Reading a minibinder's interface with a DUF11 protein

The surface this binder covers is a patch of strands and loops on a DUF11 domain-containing protein from Pseudonocardiaceae. It includes hydrophobic side chains, a pair of aspartates and stretches rich in glycine and proline. The binder is a helical miniprotein of 63 residues.

Target sequence: MLTTAALLAATLLSGAANVPLPARADISVDLALTSTIVLPGARVELSITNHGPEPLTSATIVVRFGADAGVAQPAPCTFDAAADTLTCPFGPLPVGGTATISTTTYFLLGGPPTRFANTAARTVSTPLDPNSANDTDSEYCTYLGGGFPPPPVPTLYC

Starting binder: MSKKEYKKEVVKKLFDIKEKLEKSEEDSEVKEEIYEKLQIVWYYVVNNKITEDTLEMLADLLN

Predicted structure:
Amino acid sequence: MLTTAALLAATLLSGAANVPLPARADISVDLALTSTIVLPGARVELSITNHGPEPLTSATIVVRFGADAGVAQPAPCTFDAAADTLTCPFGPLPVGGTATISTTTYFLLGGPPTRFANTAARTVSTPLDPNSANDTDSEYCTYLGGGFPPPPVPTLYC
Amino acid sequence: MSKKEYKKEVVKKLFDIKEKLEKSEEDSEVKEEIYEKLQIVWYYVVNNKITEDTLEMLADLLN
Repeated sequence: MLTTAALLAATLLSGAANVPLPARADISVDLALTSTIVLPGARVELSITNHGPEPLTSATIVVRFGADAGVAQPAPCTFDAAADTLTCPFGPLPVGGTATISTTTYFLLGGPPTRFANTAARTVSTPLDPNSANDTDSEYCTYLGGGFPPPPVPTLYC
Repeated sequence: MSKKEYKKEVVKKLFDIKEKLEKSEEDSEVKEEIYEKLQIVWYYVVNNKITEDTLEMLADLLN
């Protein structure tokens, strides 16, 4: 009677010990925005770094803008204007490697001063990334308004 | 096309003009005059200071 439960536990432990760990790649995400002049916009630099132990085959990072946005030349990313999201595919990346996608974003900012967050998050990667601690990054922008005297000069800091 | 979509289209065109002008060999005085006009148009568009008919016309003209 004891032996059935003990046998199953031993079999499971033995099976687990003999199963290789899944391939893994620890991907960290970095988002940087640098404001442009004249009109409210930013250069977006989205970077990933593969900390290993396995090489990365692919990863998808989504940037969500905290204000109404547009992207001038979104490729290789895809921009969803209704959601204000930029979906960026990354290809193979060796252990210790860093890859960067750059684009220019403009914002439909008006009215009073405001502060908004822009967030990058890894949504999927191959192989699996078990470390959730580094799979997001946030960058804040502050809009100081376009005001008096004319001409109205929009001021954006990221 | 919605009003928001027209606004984004016009703002995109203004930004594209600004980016090209910034990289151009034009005199700084010419650049500054055009920048001021872009900022005025941007202000009226993003603050809803123009009618939807005028916004649609701007989107079409800047096409």

All structures and binding outcomes here are predictions, with no experimental measurements behind them. Each step makes one or more swaps in the template, the best design so far.

What happens when Q39Y/W42Y puts two tyrosines on the binder's second helix?

Prediction: Computed binding goes up. Gln39 hydrogen-bonds to the backbone of target Val38, whereas Tyr39 bonds to that of Gly147 and rests against Leu39 and Pro150. Tyr42 keeps the tryptophan's contacts with target Leu39 and Pro40 and adds hydrogen bonds to the backbone of Phe107 and Leu109. A ring tipped with a hydroxyl plausibly suits these loops, though neither swap can be credited alone. Both enter the template.

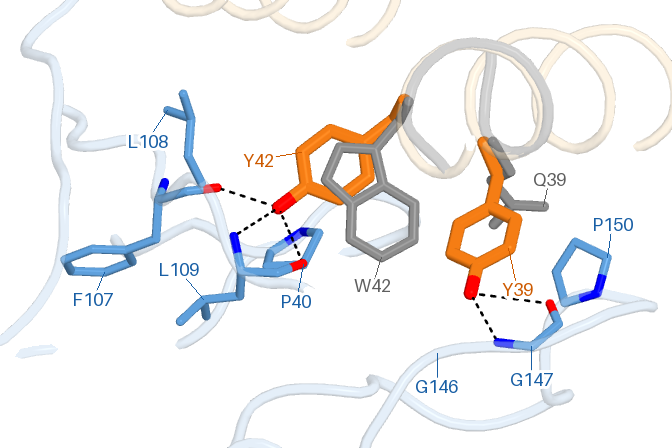
W42Y and Q39Y, with old side chains gray, new ones orange and target residues blue, including Pro40, Phe107, Leu109 and Gly147. Throughout, dashed lines are the polar contacts of just the one model drawn; the text goes by what most predictions agree on, which may be fewer bonds.

How does the same helix take E36D/Y42P?

Prediction: Computed binding goes down sharply, and the binder cannot be placed reliably. In the template, Glu36 touches target Pro150 and Tyr42 makes its backbone bonds. Proline cannot replace those bonds and tends to disrupt helices, a likely cause, although Asp36 may contribute.

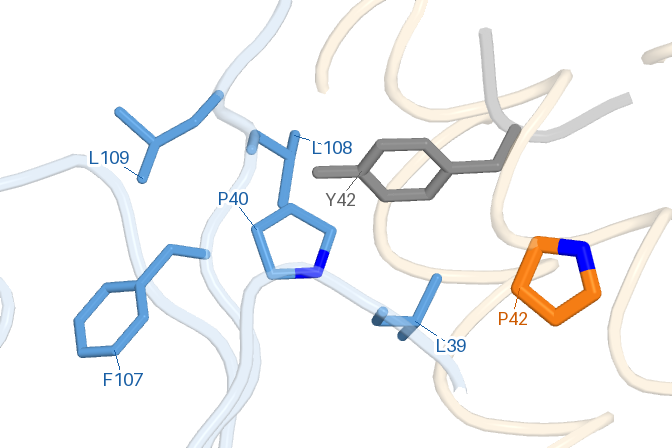
Y42P with target Leu39, Pro40 and Phe107 to Leu109.

What about K7L/K12Q/L38Y/Y42F, spread over two helices?

Prediction: The predicted affinity is far lower, with no dependable bound arrangement. Phe42 lacks the tyrosine hydroxyl, Gln12 replaces a lysine lying against target Tyr106, and positions 7 and 38 previously only graze the target. Lost hydrogen bonding or crowding by Tyr38 could be responsible.

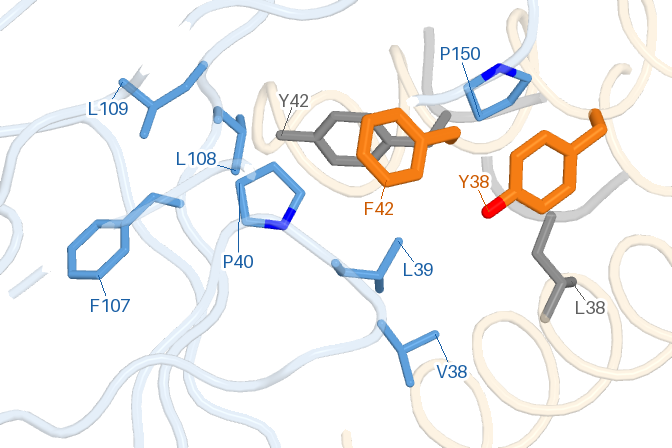
Y42F and L38Y with target Val38, Leu39, Pro40, Phe107 and Leu109.

What does K8V do on the first helix?

Prediction: It comes out behind. Lys8 forms a salt bridge with target Asp84 and hydrogen bonds to the backbone of Ala69 and Ala81. Valine offers only nonpolar contact with target Tyr106 and Leu108. Binder Lys4 takes over the links to Ala81 and Asp84, apparently without making up the loss.

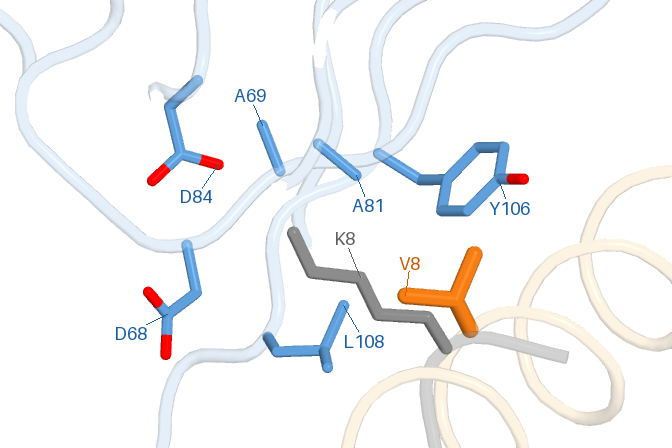
K8V with target Ala69, Ala81, Asp84, Tyr106 and Leu108.

And K4R, one helical turn away?

Prediction: The predicted affinity increases. Lys4 pairs with target Asp68 alone, while Arg4 bridges both Asp68 and Asp84 and bonds to the backbone of Ala81. Its broad charged group seems suited to spanning this acidic patch. Arg4 joins the template.

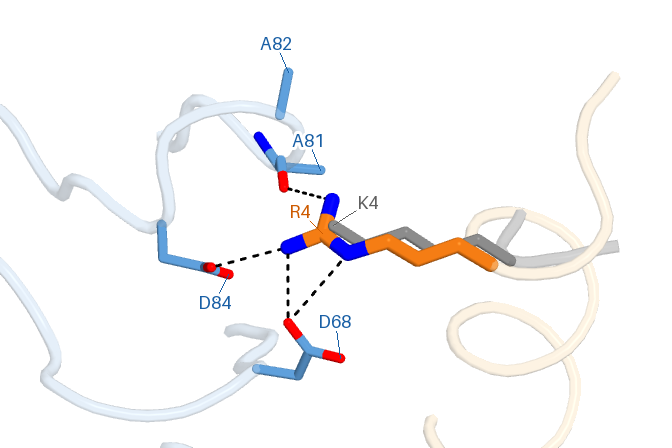
K4R with target Asp68, Ala81, Ala82 and Asp84.

Where does E36Y/I40T/Y43F/T54I leave the design?

Prediction: It comes out ahead. Glu36 has no stable partner in this template, but Tyr36 lies against target Phe148 and Pro150. Thr40 retains contact with target Phe148, and Phe43 adds Gly146 to the tyrosine's Gly147 and Phe148. Ile54, on the third helix, makes no lasting target contact, just like the threonine. Fuller aromatic cover of the loop may explain the gain, but the swaps are not separated. All four carry forward.

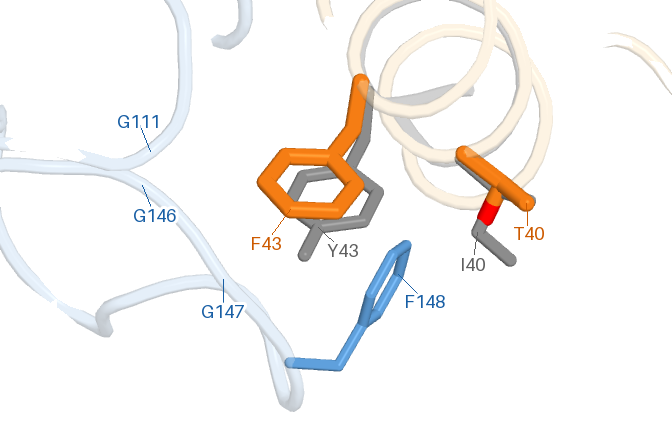
Y43F and I40T with target Gly111, Gly146, Gly147 and Phe148.

What if K12Y/K18W/Y36M/F43V shifts aromatic rings from the second helix to the first?

Prediction: Computed binding goes down steeply. Tyr12 adds target Ala72 to its contacts, and Trp18 spreads from Val38 across Thr36 to Leu39. However, Met36 merely brushes target Pro151, and Val43 loses hold of the target. Releasing target Phe148 at both positions probably outweighs the new contacts.

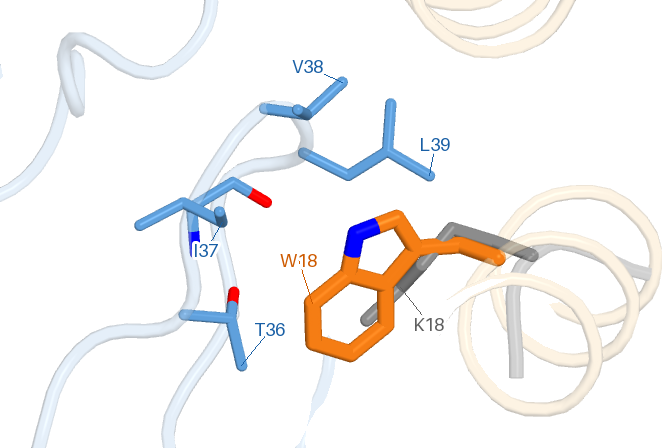
K18W with target Thr36, Ile37, Val38 and Leu39.

How does Y6R, on the first helix, compare with the template?

Prediction: Its predicted affinity is lower. Neither side chain consistently touches the target, and binder Tyr35 even gains a contact with target Ile37. The contacts do not explain this result.

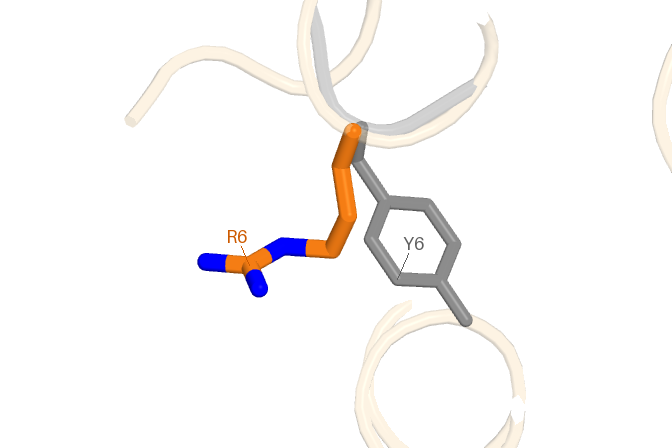
Y6R, with no target residue near enough to be drawn.

What follows from K8Q/F15M/E19P/E22Y along that helix?

Prediction: The variant comes out far behind, and no trustworthy complex emerges. The swaps remove Lys8's charge, replace Glu22 beside target Ile37, and take away the Phe15 ring nestled among target Leu39, Pro40, Thr104 and Tyr106. Pro19 may also bend the helix. Any of these could contribute.

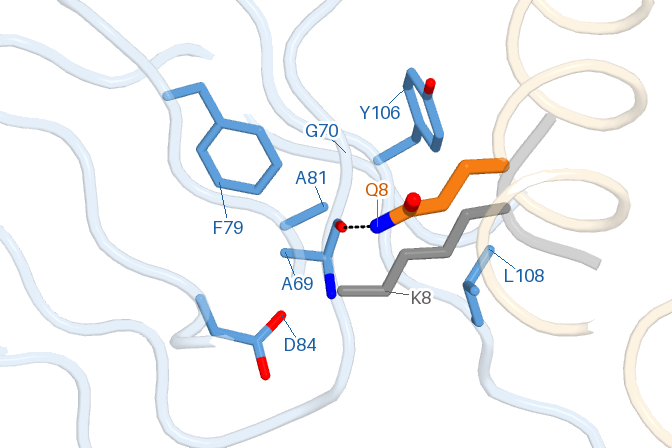
K8Q with target Ala69, Ala81, Asp84 and Leu108.

Which way does L38I/N47R move things?

Prediction: Computed binding stays about level. Ile38 meets target Leu39 more fully than leucine does, while binder Tyr39 loses that contact. Arg47 bonds to the backbone of target Gly110, where Asn47 uses Gly111. These look like even trades, and the template stays.

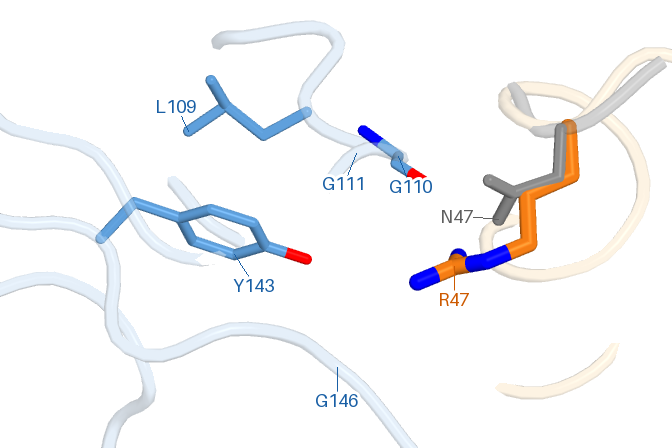
N47R with target Leu109, Gly110, Gly111 and Tyr143.

What do two methionines, L38M/Y39M, bring to the second helix?

Prediction: The predicted affinity decreases. Position 38 still only skims the target. Met39 lies against target Val38 and Pro152, giving up the tyrosine's bond to Gly147 and its packing with Phe148. Binder Tyr36 and Thr40 also lose Phe148, suggesting that Tyr39 helps hold this loop for its neighbours.

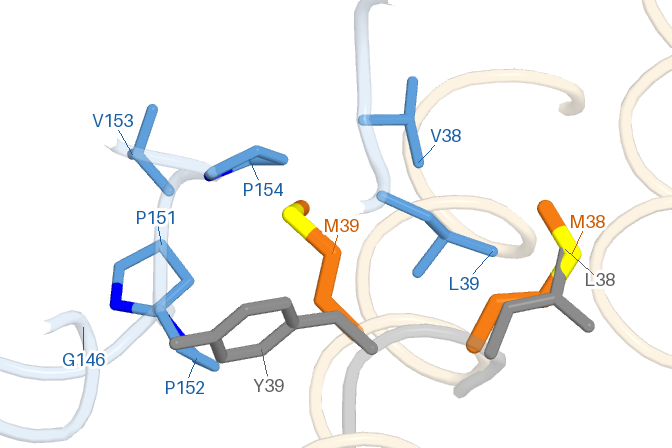
Y39M and L38M with target Val38, Leu39 and Pro151 to Pro154.

What does N47R do by itself?

Prediction: The predicted affinity is essentially unchanged. The backbone bond again moves from target Gly111 to Gly110, and Arg47 also bonds to target Tyr143. Meanwhile binder Phe15 and Tyr39 each lose a contact, perhaps offsetting that addition. The template keeps Asn47.

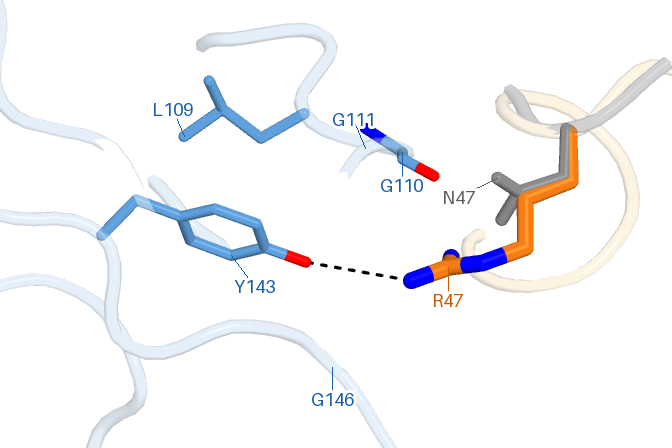
N47R alone with target Gly110, Gly111, Tyr143 and Gly146.

How does the first helix respond to K18G?

Prediction: Computed binding goes down. Lys18 leans on target Val38, which glycine hardly reaches. Both the missing packing and glycine's weak preference for helices are plausible causes.

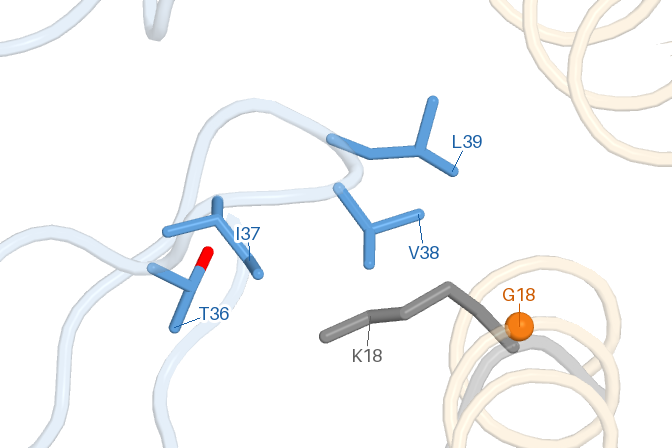
K18G with target Thr36 to Leu39.

What happens when R4K restores the original lysine?

Prediction: The two designs come out about even, and Arg4 stays. Lys4 lacks the bond to target Ala81, but here it bridges both Asp68 and Asp84, unlike the lysine that K4R replaces in the earlier step. Reaching both aspartates may matter more than which positive residue does it.

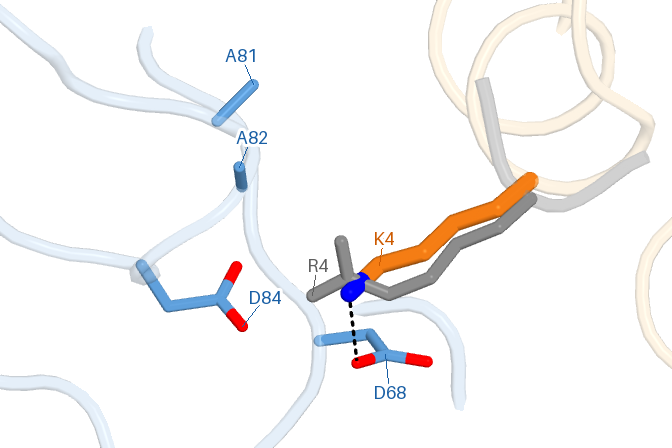
R4K with target Asp68, Ala81 and Asp84.

What comes of four hydrophobic swaps, R4M/K7M/Y39I/Y42I?

Prediction: The predicted affinity is much lower, and the binder's placement is uncertain. Met4 cannot form salt bridges with the target aspartates, and isoleucines cannot reproduce the tyrosines' hydrogen bonds. Those losses seem likelier causes than replacing Lys7, which only brushes target Leu108.

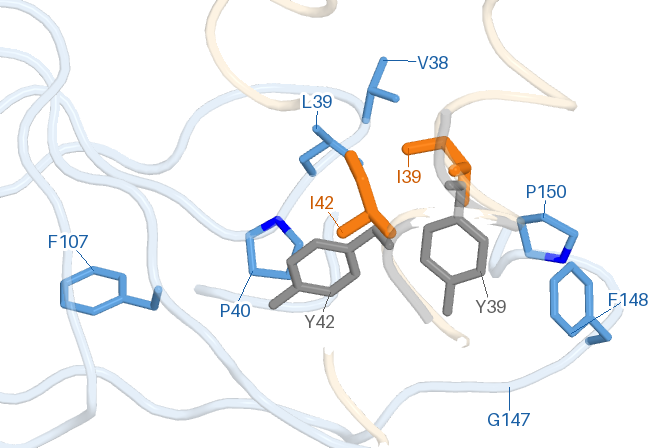
Y39I and Y42I laid onto the template's pose, with target Leu39, Pro40, Phe107, Gly147 and Phe148.

How does R4F/K7N/V11I/L38A fare?

Prediction: It comes out far behind. Phe4 touches target Asp68 but forms neither salt bridge, and both it and binder Lys8 lack the former bonds to target Ala81. Ile11 keeps valine's contacts with target Tyr106 and Leu108, while positions 7 and 38 remain marginal. The weakened polar network is a likely cause, though the step does not isolate it.

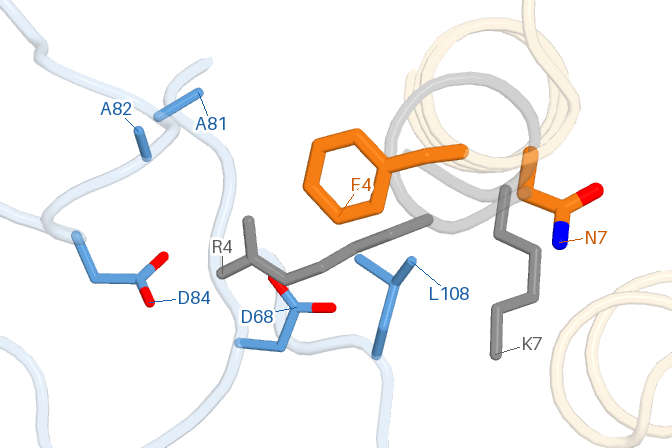
R4F and K7N with target Asp68, Ala81, Asp84 and Leu108.

The best design overall carries K4R/E36Y/Q39Y/I40T/W42Y/Y43F/T54I. Its predicted affinity is far higher than the starting binder's, and its interface is modelled with confidence.

Final binder: MSKREYKKEVVKKLFDIKEKLEKSEEDSEVKEEIYYKLYTVYFYVVNNKITEDILEMLADLLN

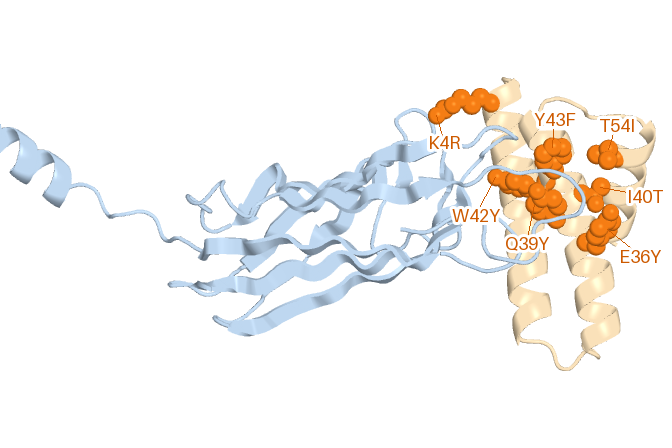
The whole final complex, with the target pale blue, the binder pale orange and side chains that differ from the start as orange spheres.

So what does this target want? On the binder's first helix, the predictions favor arginine or lysine at 4 and lysine at 8, facing target Asp68 and Asp84. They retain Val11 and Phe15 against the hydrophobic surface around target Tyr106, and a side chain at 18 long enough to reach target Val38.

On the second helix, they favor tyrosines at 39 and 42, which combine packing with hydrogen bonds to the target backbone, and aromatic rings at 36 and 43 around target Phe148, although this evidence comes from grouped swaps. Position 47 accepts asparagine or arginine. The predictions argue against removing the positive charges at 4 and 8, trading those rings for aliphatic side chains, or putting proline or glycine into the contacting helices.